# Side-chain replacements in an antibody Fv against ThiS

The target was the thiamine biosynthesis protein ThiS from Bacteroidaceae: MDISFFTELAVKTLLCIYFHLFYFLMNRKMKVLVNNKEVKTGATTLSQLIEELALPMQGIAVAVDNRIVLRTEWTKCILREYMPIIIIKAACGG

The starting Fv had a heavy chain (HC) and a light chain (LC), each numbered sequentially: VH: EVTLKESGPALVKPTQTLTLTCTFSGFSLDTFDIGVGWIRQPPGKALEWLANIFAIDAKLYNPSLKNRLTISKDTSKNQVVLTMTNMDPVDTATYYCARFSPTGMGVWGQGTMVTVSS VL: DIQMTQSPSSLSASVGDRVTITCLASEDIDDGLAWYQQKPGKAPKLLIYAADILRSGVPSRFSGSGSGTDYTLTISSLQPEDFATYYCQQYTPESWTFGGGTKVEIK

Backbone model:
Amino acid sequence: MDISFFTELAVKTLLCIYFHLFYFLMNRKMKVLVNNKEVKTGATTLSQLIEELALPMQGIAVAVDNRIVLRTEWTKCILREYMPIIIIKAACGG
Amino acid sequence: EVTLKESGPALVKPTQTLTLTCTFSGFSLDTFDIGVGWIRQPPGKALEWLANIFAIDAKLYNPSLKNRLTISKDTSKNQVVLTMTNMDPVDTATYYCARFSPTGMGVWGQGTMVTVSS
Amino acid sequence: DIQMTQSPSSLSASVGDRVTITCLASEDIDDGLAWYQQKPGKAPKLLIYAADILRSGVPSRFSGSGSGTDYTLTISSLQPEDFATYYCQQYTPESWTFGGGTKVEIK
């Protein structure tokens, strides 16, 4: 058996695992608390949830467990069941 | 804001190869659970999925078309390219690219009409 | 590969009617199903994913239900802006498939 055969098999195996993981994520259903209201979502990250809610990426502040999550960290913030998320819109007005 | 835009020729002759480019902005194709897909729609007919490419360069193709399709990406240019060989008049359609994630195919380009005719 | 049989292919309805559209998959797709609305000359718009999760900004009169192989899109009280073509779409790890579409027309 040569090394290129094992490499191809390993790559195919990893791709199969990757596709099934992605399918699992697309079928996952979760409830989070957005401003104290239950929201059913398939999102896995805070960034995906914000986009799904059709919120602007600017002019809002987001807190999880009473701690501000910076915009640069939204893609790294993994959602969990009943995660308490507070979204505050910045307003400028007279 | 996330946007995608398809570009390529409006007219292709039978047997020629079609190359379409999807240029996107507002996201990077570098997150493990995001990808770009291609879908087409012949005039007056149903949507047909063609291919997906993921951030990890994993690719899926419609089984009935896989021998004719090649999908690739250039992350530095925020582009995804679809190549379809041996075009035929039945391939006349509007071609869309769309971004997908675990929350579905939520953002679509406007589509580009490709006519295959002698 | 998984075939999606969407019915009806067209229907006529009046404003205020309850509309039901059905998709049957050739094998169990485990809620891996999305619904789209498409108006002439426009790209499809995602309404529902994972069989029953309503996308933000989509009116609550739209709902998805079903499991296994049988899935349904319901519009509880049809509005003038809902006259469009609707598509279901399955997404499994191997390949993705759209249904044939349902054109909803004014009676």

Every structure and effect described here came from computational prediction, and none was measured.

## Design 1: HC F100E and HC P102T

The first replacements, HC F100E and HC P102T, sat in CDR-H3. The phenylalanine had rested against target F22, and the proline against target L25, T44 and Q48.

Owing to this pair, the predicted complex weakened, and the starting design remained the running best. No reliable pose emerged, but a charged glutamate plausibly suited the aromatic F22 poorly.

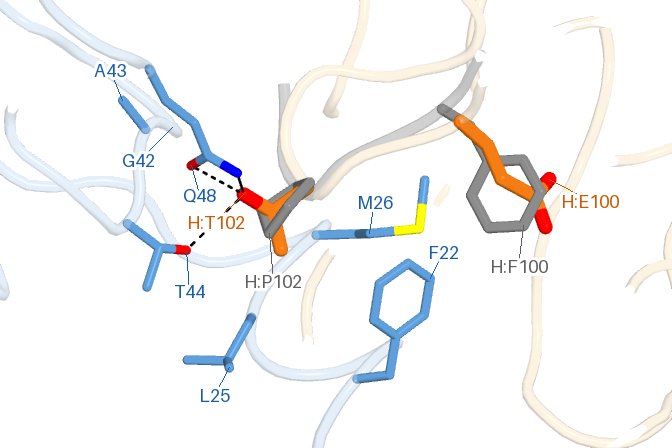
HC P102T and HC F100E near target F22, L25, T44 and Q48, with old side chains gray, new ones orange and target residues blue. Here and below, any dashes link polar atoms that lie close in one sampled model; some don't hold up in repeat predictions, and the text doesn't count them.

## Design 2: HC L60Q and LC E94Y

HC L60Q replaced a CDR-H2 leucine lying against target F19, and LC E94Y a CDR-L3 glutamate that grazed target H20.

With both acquired, the complex was expected to be about as stable as before, and neither was kept. The glutamine and LC W96 each hydrogen-bonded to target Y23, while the new tyrosine only grazed H20. LC I29 and LC T92 lost their hold on Y23, so gains and losses may have cancelled.

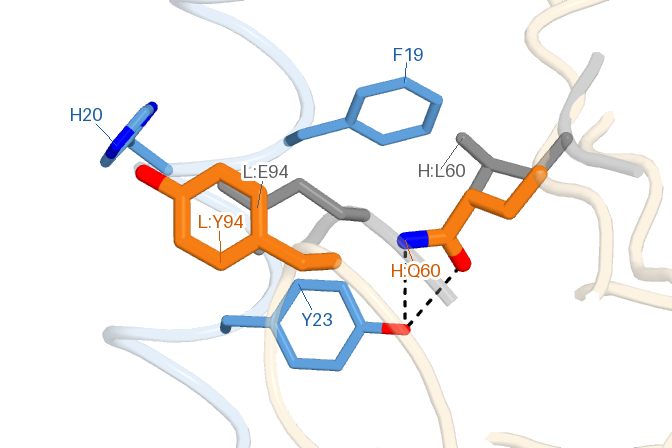
HC L60Q and LC E94Y beside target F19, H20 and Y23.

## Design 3: HC L60Q and LC A50L

HC L60Q, beside target F19, returned with LC A50L in CDR-L2, where alanine had offered only a backbone hydrogen bond to target K29.

The predicted binding outlook was positive, and this became the running best. The glutamine again bonded to target Y23. The new leucine kept the backbone bond and settled against target N27 and K29, probably filling space that alanine left open. Comparison with design 2 pointed toward the leucine without isolating it.

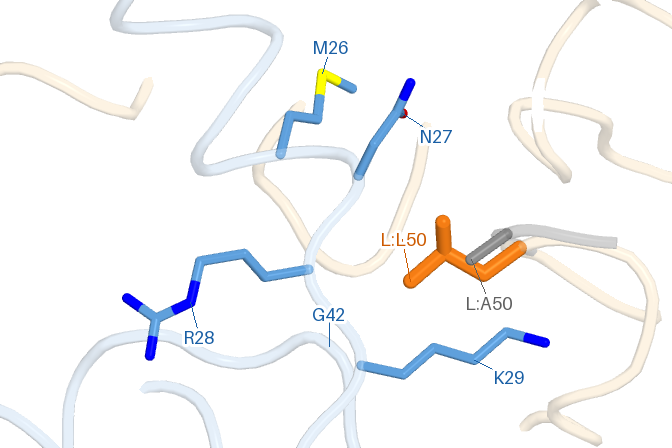
LC A50L among target M26, N27, R28 and K29.

## Design 4: LC Y49H and LC S56L

LC Y49H changed a framework tyrosine that lay against target G42 and E52 and hydrogen-bonded to both. LC S56L changed a CDR-L2 serine touching target L53.

With these engineered in, the target was predicted to find the binder a far looser partner, and both were dropped. The complex could not be modelled with confidence. Histidine may have been too short to reproduce the bonds of the tyrosine.

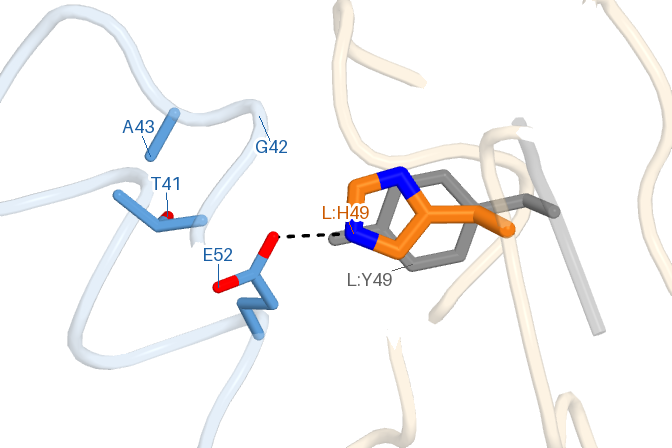
LC Y49H near target T41, G42, A43 and E52.

## Design 5: LC D30N and LC G32A

In CDR-L1, LC D30N and LC G32A altered residues that only brushed target N27.

The variant gained predicted affinity and became the running best. The asparagine made a backbone hydrogen bond to N27, while the alanine stayed marginal. Farther off, HC F100 reached target M26 and HC T103 reached target E52, though HC D33 lost its bond to target T44. Removing a charge and a flexible glycine perhaps settled the loop.

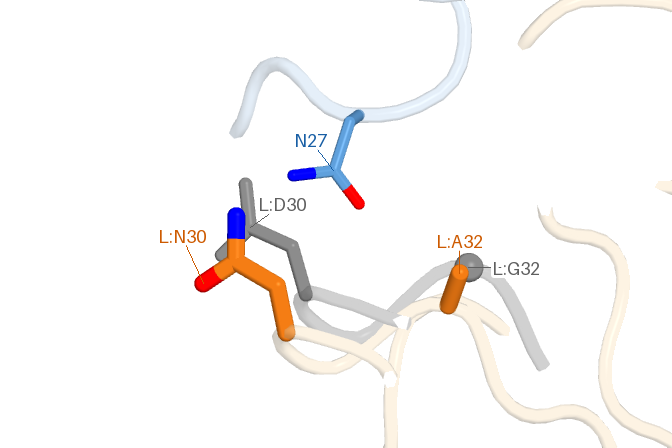
LC D30N and LC G32A beside target N27.

## Design 6: HC G35A and HC F100I

HC G35A added a methyl group at a CDR-H1 position with no lasting target contact. HC F100I exchanged the ring lying on target F22 and M26 for a branched side chain.

Through these replacements the modelled complex strengthened, and both were carried forward. Isoleucine preserved the ring's contacts, and alanine met F22 as HC D33 left it. Together, the compact nonpolar groups may have fitted around F22 more snugly.

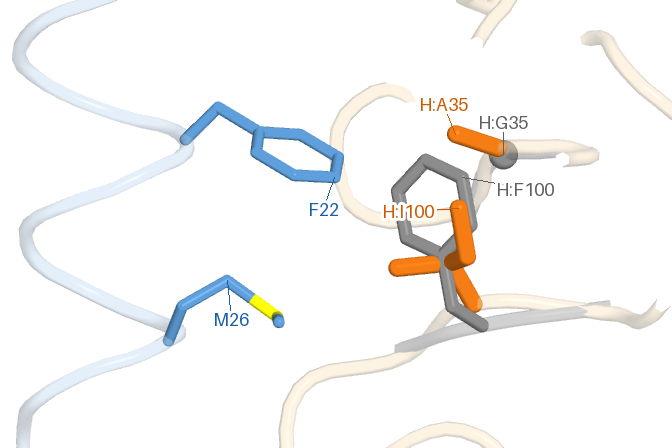
HC F100I and HC G35A with target F22 and M26.

## Design 7: HC A35G and LC L50A

HC A35G and LC L50A restored starting residues, replacing the alanine on target F22 and the leucine on target N27 and K29.

Once the binder acquired them, the complex was expected to be much less stable, so the running best stood. Neither the glycine nor HC I100 held F22, and LC A50 retained K29 but not N27. Lost packing at both sites was the likely cost.

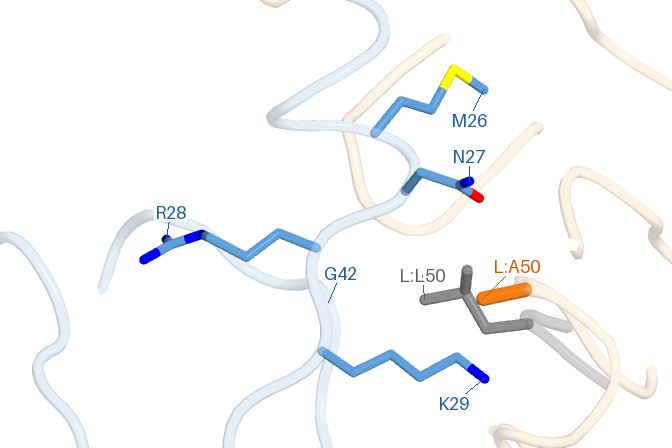
LC L50A near target M26, N27 and K29.

## Design 8: HC P102S and LC S56G

HC P102S replaced the proline against target L25 and Q48. LC S56G removed a serine that touched target L53 and bonded to its backbone.

The computed binding outlook was roughly neutral, and the running best stayed. HC S102 hydrogen-bonded to target G42, T44 and Q48, while the glycine's backbone bonded to that of target E52. The new bonds may only have repaid the lost packing and the cost of displacing water.

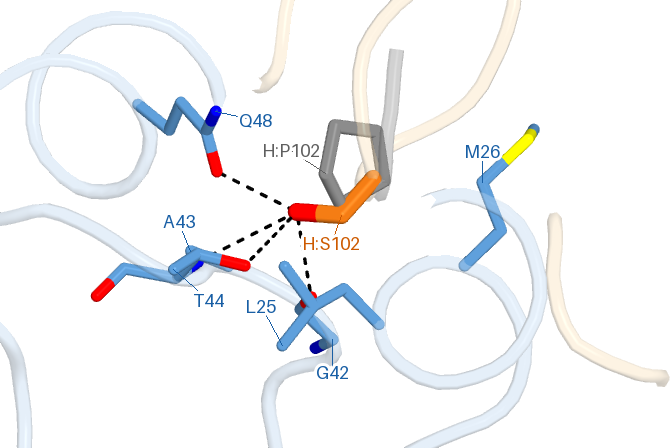
HC P102S among target L25, G42, T44 and Q48.

## Design 9: HC P102T and LC L50A

HC P102T changed that same proline on target L25 and Q48, while LC L50A shortened the leucine on target N27 and K29.

So engineered, the binder was predicted to be a much looser partner and was set aside. Threonine touched target L25 and M26 and bonded to G42 and Q48. However, LC A50 did not reach N27, HC A35 left target F22, and HC I100 left M26. The polar gains apparently could not cover those losses.

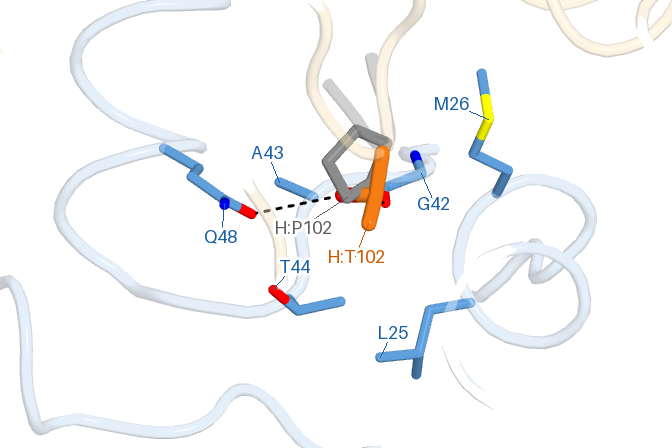
HC P102T beside target L25, M26, G42 and Q48.

## Design 10: LC N30H and LC D52Q

LC N30H replaced the asparagine with a backbone bond to target N27, and LC D52Q the CDR-L2 aspartate that formed salt bridges with target K29 and K40.

This variant lost predicted affinity and was not kept. Histidine preserved the backbone bond, but glutamine managed only a hydrogen bond to K40. Losing the negative charge between the lysines seemed the likelier cause.

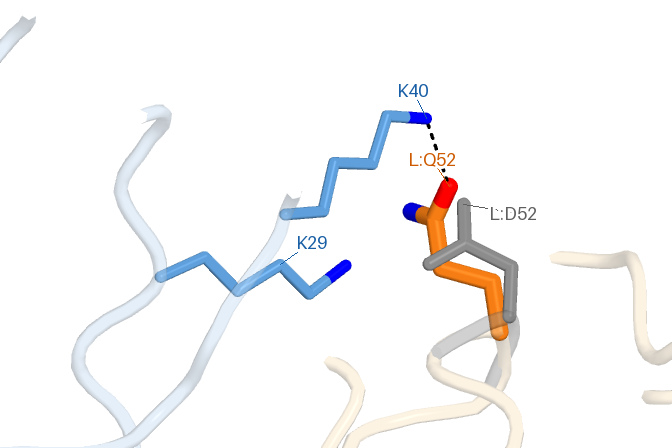
LC D52Q with target K29 and K40.

## Design 11: HC K59L and HC T103K

HC K59L changed a CDR-H2 lysine that scarcely reached target F19. HC T103K changed a CDR-H3 threonine nestled against target A43 and E52.

Owing to the pair, the predicted complex weakened sharply, leaving the running best in place. There was no trustworthy pose to explain why. Although lysine might have attracted E52, it was possibly too long for the threonine's space.

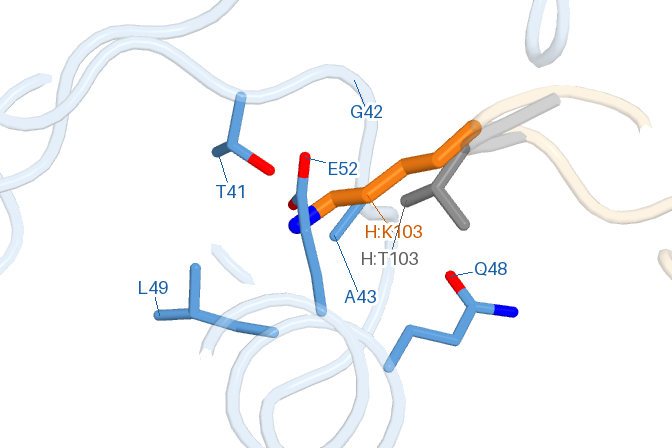
HC T103K, laid onto the earlier design's pose, near target A43, Q48 and E52.

## Design 12: HC D33G and LC L50A

HC D33G removed a CDR-H1 aspartate hydrogen-bonded to target Q48, and LC L50A trimmed the leucine against target N27 and K29.

With both acquired, the complex was expected to be far less stable, and they were discarded. Glycine merely skimmed target Y18 and F22, alanine held only K29, and HC A35 and HC I100 lost F22. Every design containing LC L50A had fallen steeply, which implicated that replacement, although it never came alone.

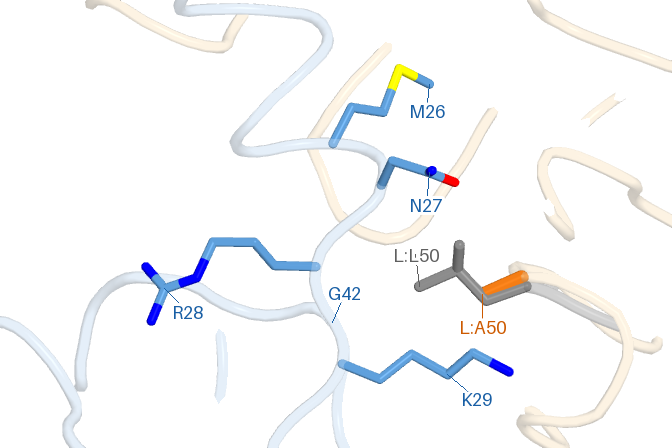
LC L50A beside target N27, R28 and K29.

## Design 13: HC Q60L and LC T92N

HC Q60L replaced the glutamine that touched target F19 and bonded to target Y23. LC T92N replaced a CDR-L3 threonine at the fringe of Y23.

The predicted binding outlook was negative, and the running best held. Asparagine made a backbone bond to Y23, but leucine found no consistent contact, and LC W96 no longer leaned on that tyrosine. The glutamine had probably helped organize this corner.

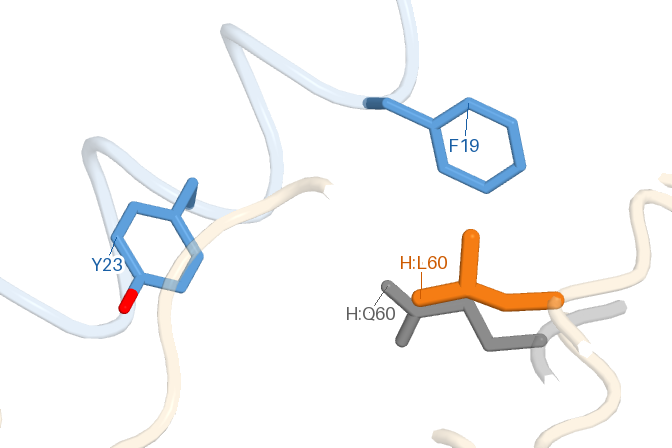
HC Q60L near target F19 and Y23.

## Design 14: HC Q60I and LC Y49S

HC Q60I exchanged the glutamine on target F19 and Y23, and LC Y49S the tyrosine bonded to target G42 and E52.

With these built in, the target was predicted to find a far looser partner, and neither was retained. As in design 4, no dependable pose emerged. Serine presumably lacked both the reach and the broad surface of tyrosine.

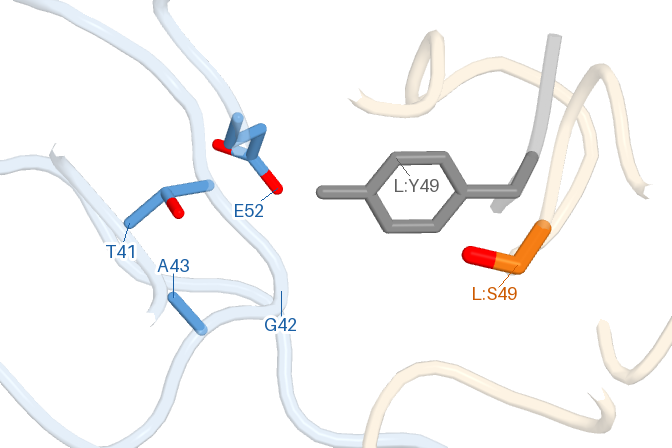
LC Y49S among target T41, G42, A43 and E52.

## Design 15: HC D33Q and HC Q60I

HC D33Q lengthened and neutralized the aspartate bonded to target Q48, while HC Q60I again replaced the glutamine on target F19 and Y23.

The variant lost predicted affinity and was not adopted. HC Q33 touched target L25 and bonded to T44 and Q48. Isoleucine kept F19, but both it and LC W96 lost Y23, which may have outweighed those gains. The milder fall than in design 14 hinted that LC Y49S had added to the damage there.

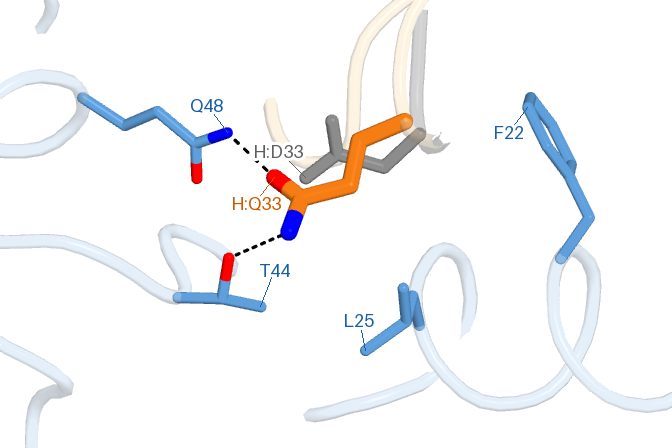
HC D33Q beside target F22, L25, T44 and Q48.

## What the predictions favored

Design 6 was the best overall, carrying HC G35A, L60Q and F100I with LC D30N, G32A and A50L. Its predicted binding was far better than the start's, and its interface was modelled with moderate confidence.

Its sequence was: VH: EVTLKESGPALVKPTQTLTLTCTFSGFSLDTFDIAVGWIRQPPGKALEWLANIFAIDAKQYNPSLKNRLTISKDTSKNQVVLTMTNMDPVDTATYYCARISPTGMGVWGQGTMVTVSS VL: DIQMTQSPSSLSASVGDRVTITCLASEDINDALAWYQQKPGKAPKLLIYLADILRSGVPSRFSGSGSGTDYTLTISSLQPEDFATYYCQQYTPESWTFGGGTKVEIK

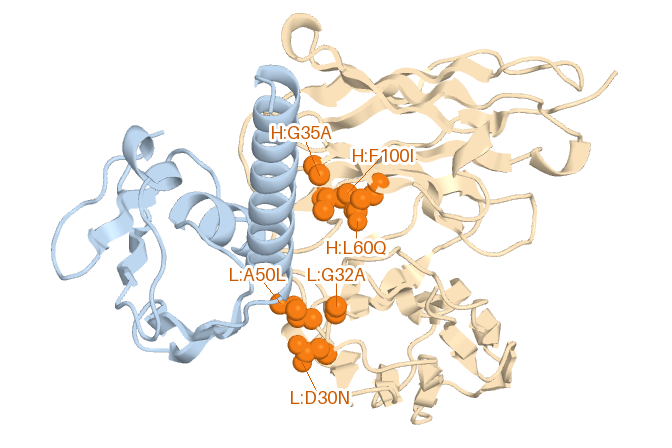
The whole final complex, with the target pale blue, the binder pale orange and side chains that differ from the start as orange spheres.

Along the target helix bearing Y18, F19, F22 and M26, the predictions favored closely fitted nonpolar groups: alanine at HC 35 and isoleucine at HC 100, alongside the unchanged aromatics HC F32, HC F54, LC Y91 and LC W96. Beside target Y23, they favored a hydrogen-bonding glutamine at HC 60 over leucine or isoleucine.

Across the more polar surface, they favored tyrosine at LC 49 against target G42 and E52, leucine at LC 50 against target N27 and K29, and aspartate at LC 52 between target K29 and K40. They also favored LC N30 paired with LC A32, and a compact threonine at HC 103. HC 102 accommodated proline or, in one pairing, serine.

Because replacements came in pairs, these preferences remained inferences. The changes to avoid appeared to be shrinking LC 49 or LC 50, neutralizing LC 52, and putting glutamate at HC 100, threonine at HC 102 or lysine at HC 103. Extra hydrogen bonds alone did not ensure better predicted binding when packing was lost in exchange.